The target is corrinoid adenosyltransferase from Aerococcus.

Target sequence: MAIYTRTGDQGMTRLYGGHSVSKASERVGTYGAIDQLNASVGYLAALVDPKYDQVQRQLLAIQQDLFDCGSDYATLDQERPYKVKTGLADKLEAWIDDYTEATPSIKKFVLPRGTQAASFCHMLRTQTRTLERQLVQFSQVSQDYNPQVLPYINRLSDYFFSLARALNHYDHYSEVPYKNSRDIFS

Starting nanobody sequence: QVQLVESGGGSVQAGGSLRLSCAASGNISSIYAMGWFRQGPGKEREGVASIRSKGGRTYYTDSVKGRFTISQDNAKNTIYLQMNSLKPEDTAMYFCAGTTDPLVIFLDPEDYDYWGRGTQVTVSS

The two are predicted to dock like this:
Amino acid sequence: MAIYTRTGDQGMTRLYGGHSVSKASERVGTYGAIDQLNASVGYLAALVDPKYDQVQRQLLAIQQDLFDCGSDYATLDQERPYKVKTGLADKLEAWIDDYTEATPSIKKFVLPRGTQAASFCHMLRTQTRTLERQLVQFSQVSQDYNPQVLPYINRLSDYFFSLARALNHYDHYSEVPYKNSRDIFS
Amino acid sequence: QVQLVESGGGSVQAGGSLRLSCAASGNISSIYAMGWFRQGPGKEREGVASIRSKGGRTYYTDSVKGRFTISQDNAKNTIYLQMNSLKPEDTAMYFCAGTTDPLVIFLDPEDYDYWGRGTQVTVSS
């Protein structure tokens, strides 16, 4: 199979007399953002010490999930059953609970920094939130998408926050509170 | 080896209640989650309710929320499914399942390793 096909070289043209069929740019942009996040998770896995085996397995499972998310966004008119099902986010919630239990409680906002892996988790947290906004924007121009992807992406940003905290804790990095933070309640 | 034994199935009229039990035995110390799954006539097996062993957090498919309650008794290594306000659509063979895998998708039968034989629940109109 060729690495390139040249079919994307020209972009798509609007059709006369009806709905503007965008160049598929909004759908392609959404799929591309999911793909970009997946690649970033792969880089996080490379930064995380291999001894953190459970983290490594979670990140691999997330990459499989993100591939499914992208596949569902590439699926038009439900030509194939969607792969992302209701409840996929539940496992992320269980992992978040584990990391929260394993880390010291915080009463203030913490700065997004720490070890190399933890700092990159914070970058992924914000990238995931940007993807979430893009999914919402896509939902405003199309109904032909899997609505179960958004809950998963929403929870995934919380996962990266909790993982960042856990990695800092495991590696003995003292998190730095925001100087002007008021107490937060869990 | 983990062995799972269901009980409590039977026939009931619509609107009625049943309580299923699943006793786990064998090498159970590493069980991460347990759940109830069902297979109705001509349908694929589907998740109904699951419970995480540590902490007891519960997960439900939408069609049973508010009617079914999963619970656990860790001293007896048993989980329960209290089924209230039963409907004919709830008629199915109900299976208990367990997994040791912390990557489990809680309501996905493909992610569970240990299975009971099932117990029949029949809800007449």

All structures and changes in binding described here were computed, not measured.

## Step 1: P102T

The binder's Pro102, in CDR3 (numbering is sequential along each chain), made a backbone hydrogen bond to the target's Trp95. With threonine there, the design ranked higher and became the incumbent. Thr102 kept that bond and added one to the target's Gln54. A small polar side chain probably suits this spot, though releasing proline's constraint on the loop may also have helped.

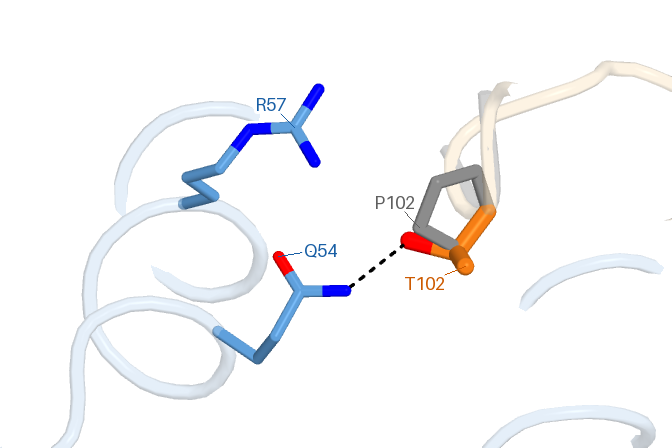
P102T beside the target's Gln54 and Arg57, with the old side chain gray, the new one orange and target residues blue. These views use one predicted model apiece and draw its polar contacts as dashes; some don't hold up in repeat predictions, and the text doesn't count them.

## Step 2: D101P

Next door, the binder's Asp101 formed a salt bridge with the target's Arg57. Proline sent predicted affinity sharply down, and the complex could not be modelled with confidence. Losing the negative charge is a likely cause, perhaps compounded by a stiffer backbone.

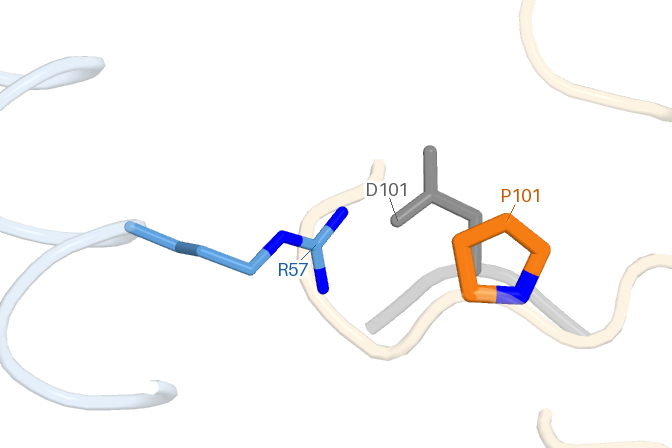
D101P laid onto the earlier design's pose, with the target's Arg57.

## Step 3: K54S and Y59R

In CDR2, the binder's Lys54 paired with the target's Glu101, while Tyr59 packed against the target's Asp90. The double mutant ranked far lower and had no reliable pose. It gave up both a charge partner and an aromatic surface, and either could have been responsible.

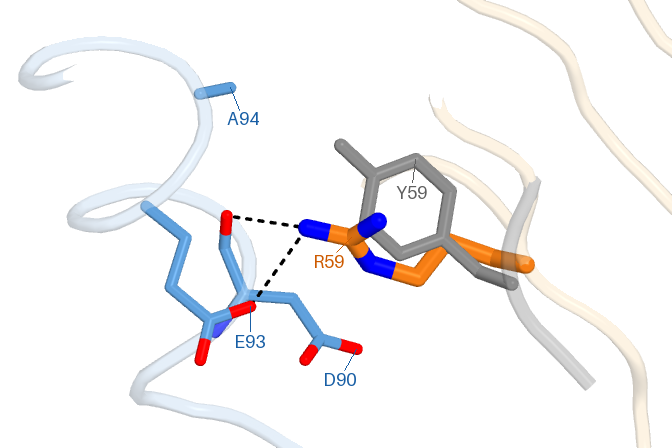
Y59R near the target's Asp90, Glu93 and Ala94.

## Step 4: R57K

The binder's own Arg57, in CDR2, lay against the target's Glu93 and formed salt bridges with both Glu93 and Asp97. Lysine improved the modelled interface and was carried forward. It kept the salt bridges but not the packing. This acidic stretch of helix seems to need only the positive charge, although the contacts do not explain why lysine did better.

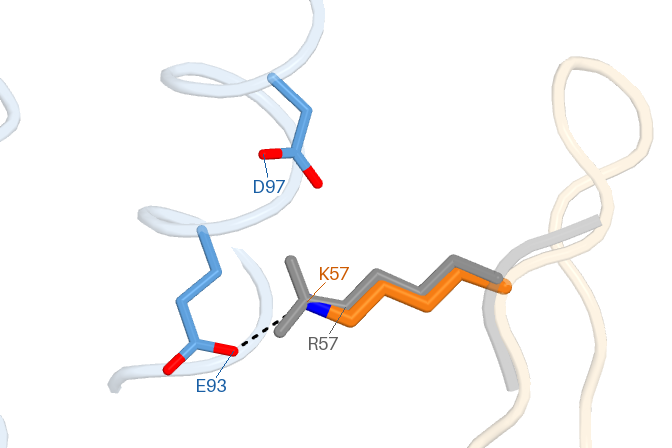
R57K with the target's Glu93 and Asp97.

## Step 5: D101Y

Tyrosine was tried in place of the binder's Asp101, the partner of the target's Arg57. Predicted affinity fell steeply. Tyr101 made no lasting contact with the target, suggesting that a neutral ring could not stand in for the carboxylate.

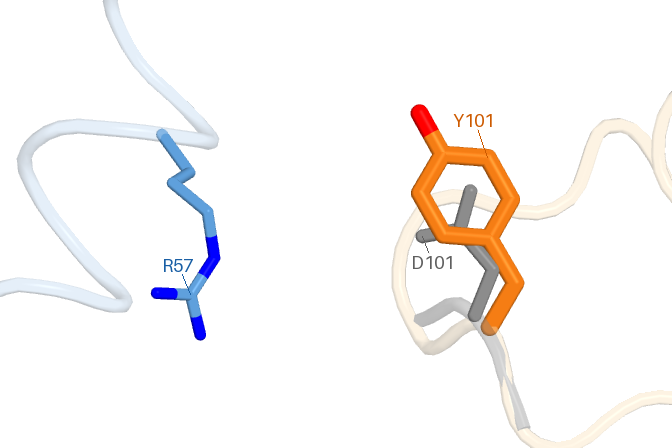
D101Y beside the target's Arg57.

## Step 6: T102R

The binder's Thr102, hydrogen-bonded to the target's Gln54 and through its backbone to Trp95, became arginine. This ranked far below the incumbent. The backbone bond survived, but the bond to Gln54 was gone. A long, positive side chain may also be unwelcome so near the target's Arg57.

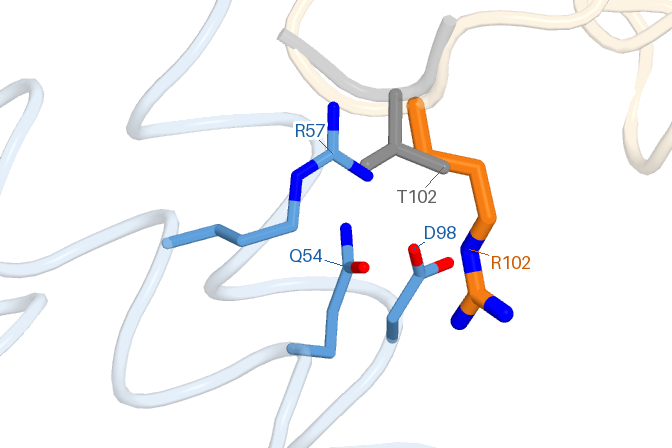
T102R among the target's Gln54, Arg57 and Asp98.

## Step 7: D101L and V104I

These CDR3 mutations replaced Asp101, which bridged to the target's Arg57, and Val104, which grazed the target's Lys91. The modelled interface deteriorated badly, leaving no trustworthy pose. Given the earlier results at position 101, losing the aspartate could account for this, so little can be said about Ile104.

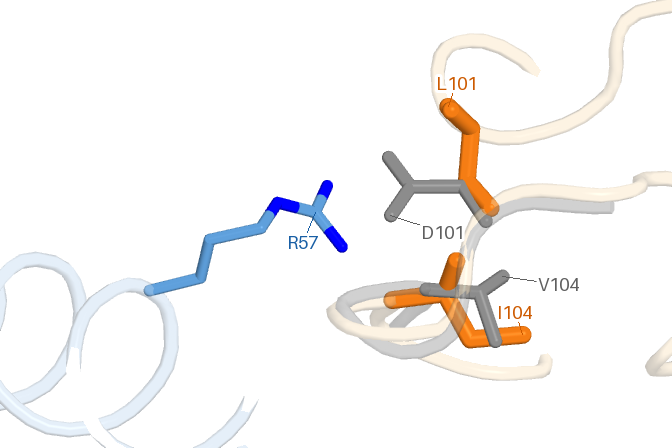
D101L and V104I laid onto the earlier design's pose, with the target's Arg57.

## Step 8: I28T

The binder's Ile28, in CDR1, had no consistent contact with the target. Threonine left the ranking essentially unchanged and was not kept. It made no steady contact either, as expected for a position outside the interface.

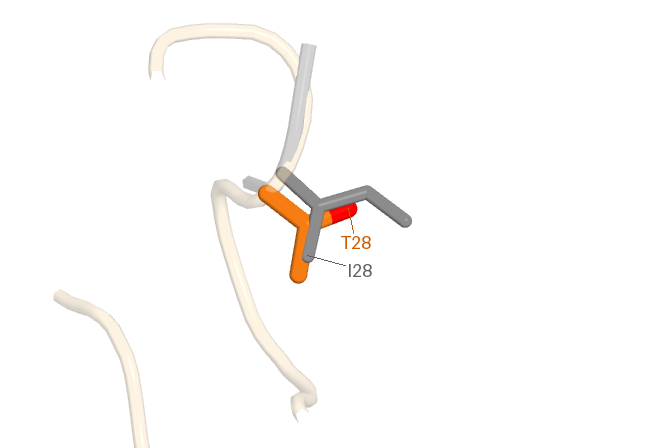
I28T, with no target residue close enough to be drawn.

## Step 9: Y32H

Also in CDR1, Tyr32 lightly brushed the target's Ala94, Trp95 and Asp98. With histidine, predicted affinity fell. His32 no longer held contact with the target, and a new salt bridge from the binder's Lys54 to Asp98 did not compensate. The larger ring may fill the edge of the interface better.

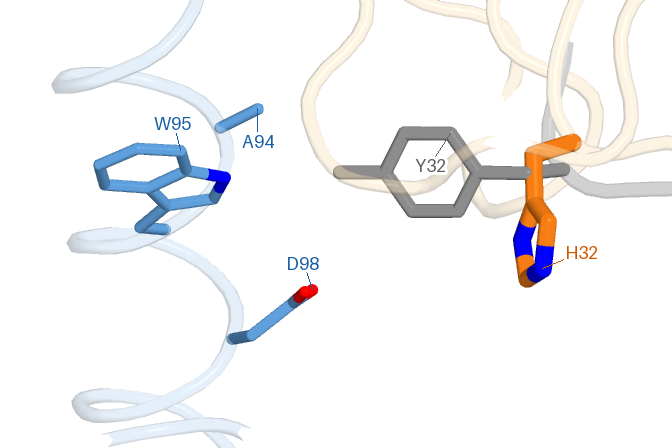
Y32H near the target's Ala94, Trp95 and Asp98.

## Step 10: Y59F and T102I

The binder's Tyr59 rested on the target's Asp90, and Thr102 hydrogen-bonded to Gln54 and Trp95. Changing both produced a design about level with the incumbent, which stayed in place. Phe59 still rested on Asp90, while Ile102 packed against Gln54 and kept the backbone bond to Trp95. Elsewhere, the binder's Ile105 gained packing on the target's Lys91, and Leu103 lost its packing on Gln58. Unless opposing effects cancelled, neither hydroxyl was essential, and a ring at 59 and a compact, branched side chain at 102 were enough.

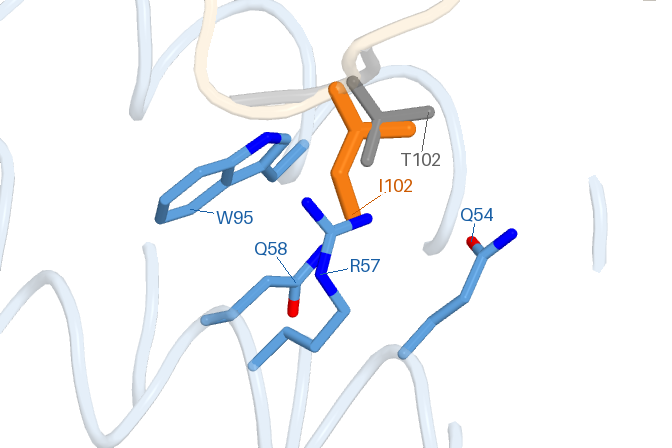
T102I with the target's Gln54, Arg57, Gln58 and Trp95.

## Step 11: Y32L and I105Y

The binder's Tyr32 skimmed the target's Ala94, Trp95 and Asp98, and Ile105, in CDR3, packed against Leu88. This pair of mutations ranked much lower, with no dependable pose. Tyrosine might be too bulky beside Leu88, but the ring at 32 was removed at the same time.

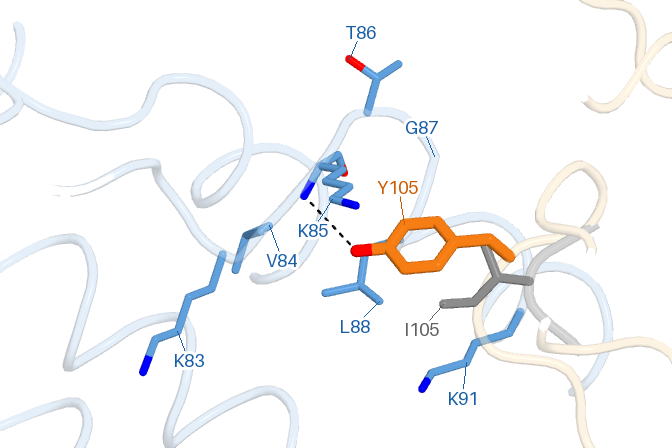
I105Y beside the target's Lys83 to Leu88 and Lys91.

## Step 12: V104Q

The binder's Val104, in only slight contact with the target's Lys91, became glutamine. Predicted affinity dropped sharply, and the pose became uncertain. So marginal a contact does not explain the loss; a longer, polar side chain may have disturbed the shape of CDR3.

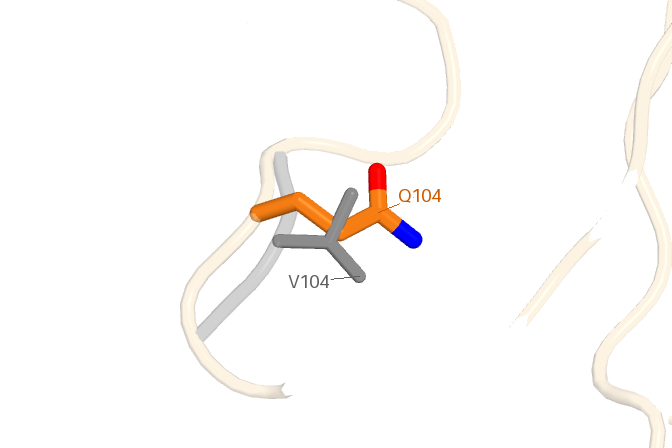
V104Q, with no target residue near enough to be drawn.

## Step 13: Y59R and F106Y

Both of these binder rings packed on the target's Asp90, with Phe106 in CDR3 also covering Ala94. Mutating them made the modelled interface much worse, and no convincing pose emerged. Arginine at 59 had now featured in two large losses despite the acidic target residues nearby, though never alone. The added hydroxyl at 106 could also have been hard to bury.

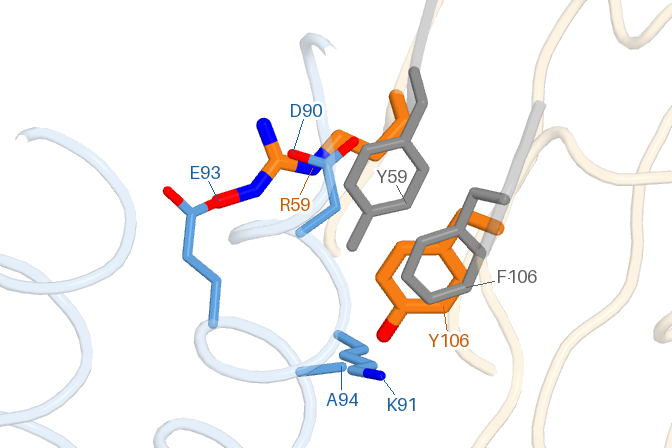
F106Y and Y59R with the target's Asp90, Lys91, Glu93 and Ala94.

## Step 14: V104A and I105V

Two CDR3 side chains were shortened: Val104, which grazed the target's Lys91, and Ile105, which packed on Leu88. Predicted affinity rose, and this design became the incumbent. Ala104 still grazed Lys91, Val105 lightly touched Gly87, Leu88 and Lys91, and the binder's Lys54 gained a salt bridge to Asp98. Smaller side chains may let the loop settle more comfortably, but neither mutation can be credited separately.

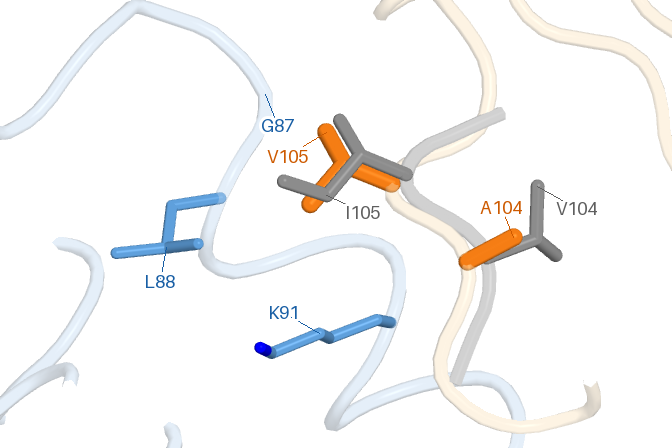
I105V and V104A with the target's Gly87, Leu88 and Lys91.

## Step 15: Y32D

In the new incumbent, the binder's Tyr32 just reached the target's Ala94 and Trp95. Aspartate ranked far lower. It held no contact with the target, although the binder's Arg52 now packed on Ala94. Loss of the ring is a plausible cause, and a negative charge near the target's Asp98 may have added to it.

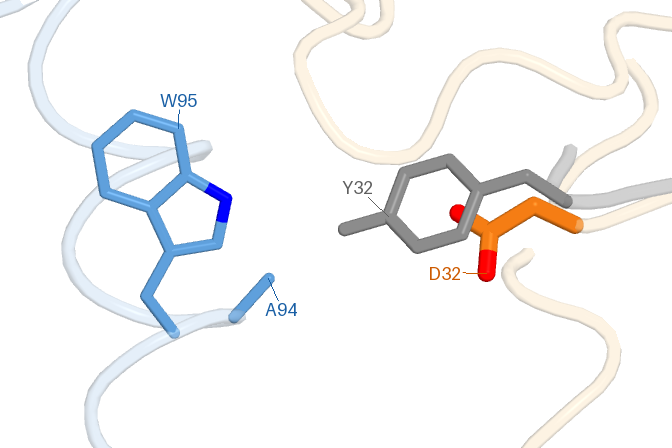
Y32D near the target's Ala94 and Trp95.

## Step 16: Y32L

Leucine alone now replaced the binder's Tyr32 at its light contact with the target's Ala94 and Trp95. The modelled interface deteriorated markedly. Leu32 made no steady contact, the binder's Arg52 packed on Ala94, and Asp101 lost its salt bridge to the target's Arg57. Hydrophobicity was apparently not enough, and the tyrosine may help hold CDR3 in position. This mutation could also account for the result in step 11.

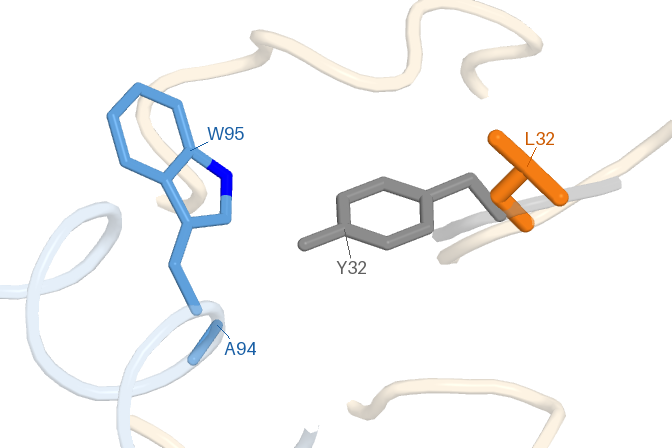
Y32L near the target's Ala94 and Trp95.

## Step 17: Y32I and Y59V

Branched aliphatic residues replaced the binder's Tyr32, at the edge of the target's Ala94 and Trp95, and Tyr59, which lay on Asp90. There was a large fall in predicted affinity. Ile32 lost touch with the target, while Val59 still packed on Asp90. New packing by the binder's Arg52 on Ala94, and by Lys57 on Asp90 and Ala94, did not make up the difference. Losing Tyr32 may have sufficed, so valine's effect is unclear.

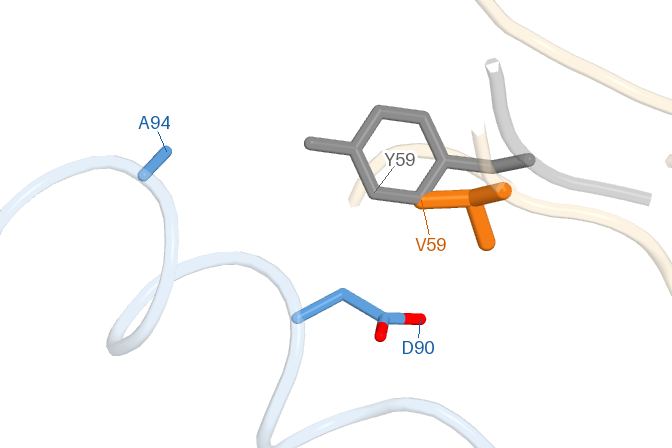
Y59V with the target's Asp90 and Ala94.

## Step 18: Y32I and Y59I

The same binder tyrosines, one brushing the target's Ala94 and Trp95 and the other packed on Asp90, both became isoleucine. The design ranked far beneath the incumbent and could not be placed confidently on the target. This fitted the apparent need for Tyr32, without isolating position 59.

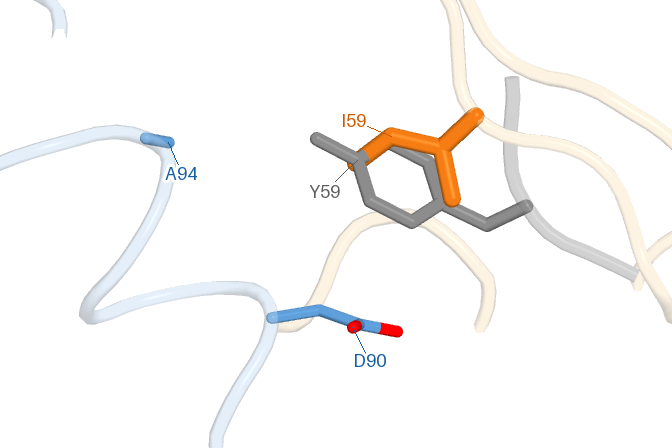
Y59I with the target's Asp90 and Ala94.

## What the predictions favor

The best design came from step 14 and carried R57K, P102T, V104A and I105V. It ranked far higher than the start, and its interface was modelled with confidence.

Final sequence: QVQLVESGGGSVQAGGSLRLSCAASGNISSIYAMGWFRQGPGKEREGVASIRSKGGKTYYTDSVKGRFTISQDNAKNTIYLQMNSLKPEDTAMYFCAGTTDTLAVFLDPEDYDYWGRGTQVTVSS

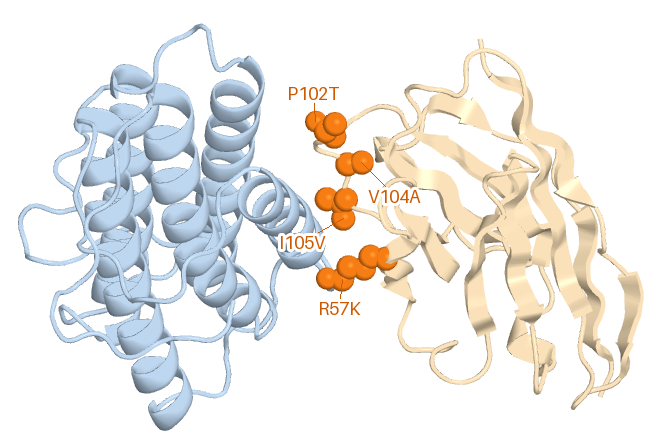
The final complex, with the target pale blue, the binder pale orange and side chains that differ from the start as orange spheres.

On this mostly helical site, the predictions favor positive CDR2 side chains facing the target's acidic residues. In the final model, Arg52 paired with Asp98 and hydrogen-bonded to the backbone of Ala94, Lys54 paired with Asp98 and Glu101, and Lys57 paired with Glu93. The opposite charge is favored at binder position 101, where aspartate met the target's Arg57.

Position 102 appears to suit a compact residue such as threonine, which bonded to the target's Gln54 and, through its backbone, to Trp95. Packing came from the binder's Leu103 on the target's Arg57, Gln58 and Trp95, from Phe106 on Asp90 and Ala94, and from the ring at 59 on Asp90. Leu103 and Arg52 were never varied, and Lys54, Tyr59 and Phe106 never alone, so their case rests mainly on contacts.

The predictions also favor small nonpolar residues at 104 and 105, taken together, and tyrosine at 32. They argue against removing the charge at 101, placing arginine at 102 or glutamine at 104, and treating a light contact as dispensable: every design that replaced Tyr32 ranked lower.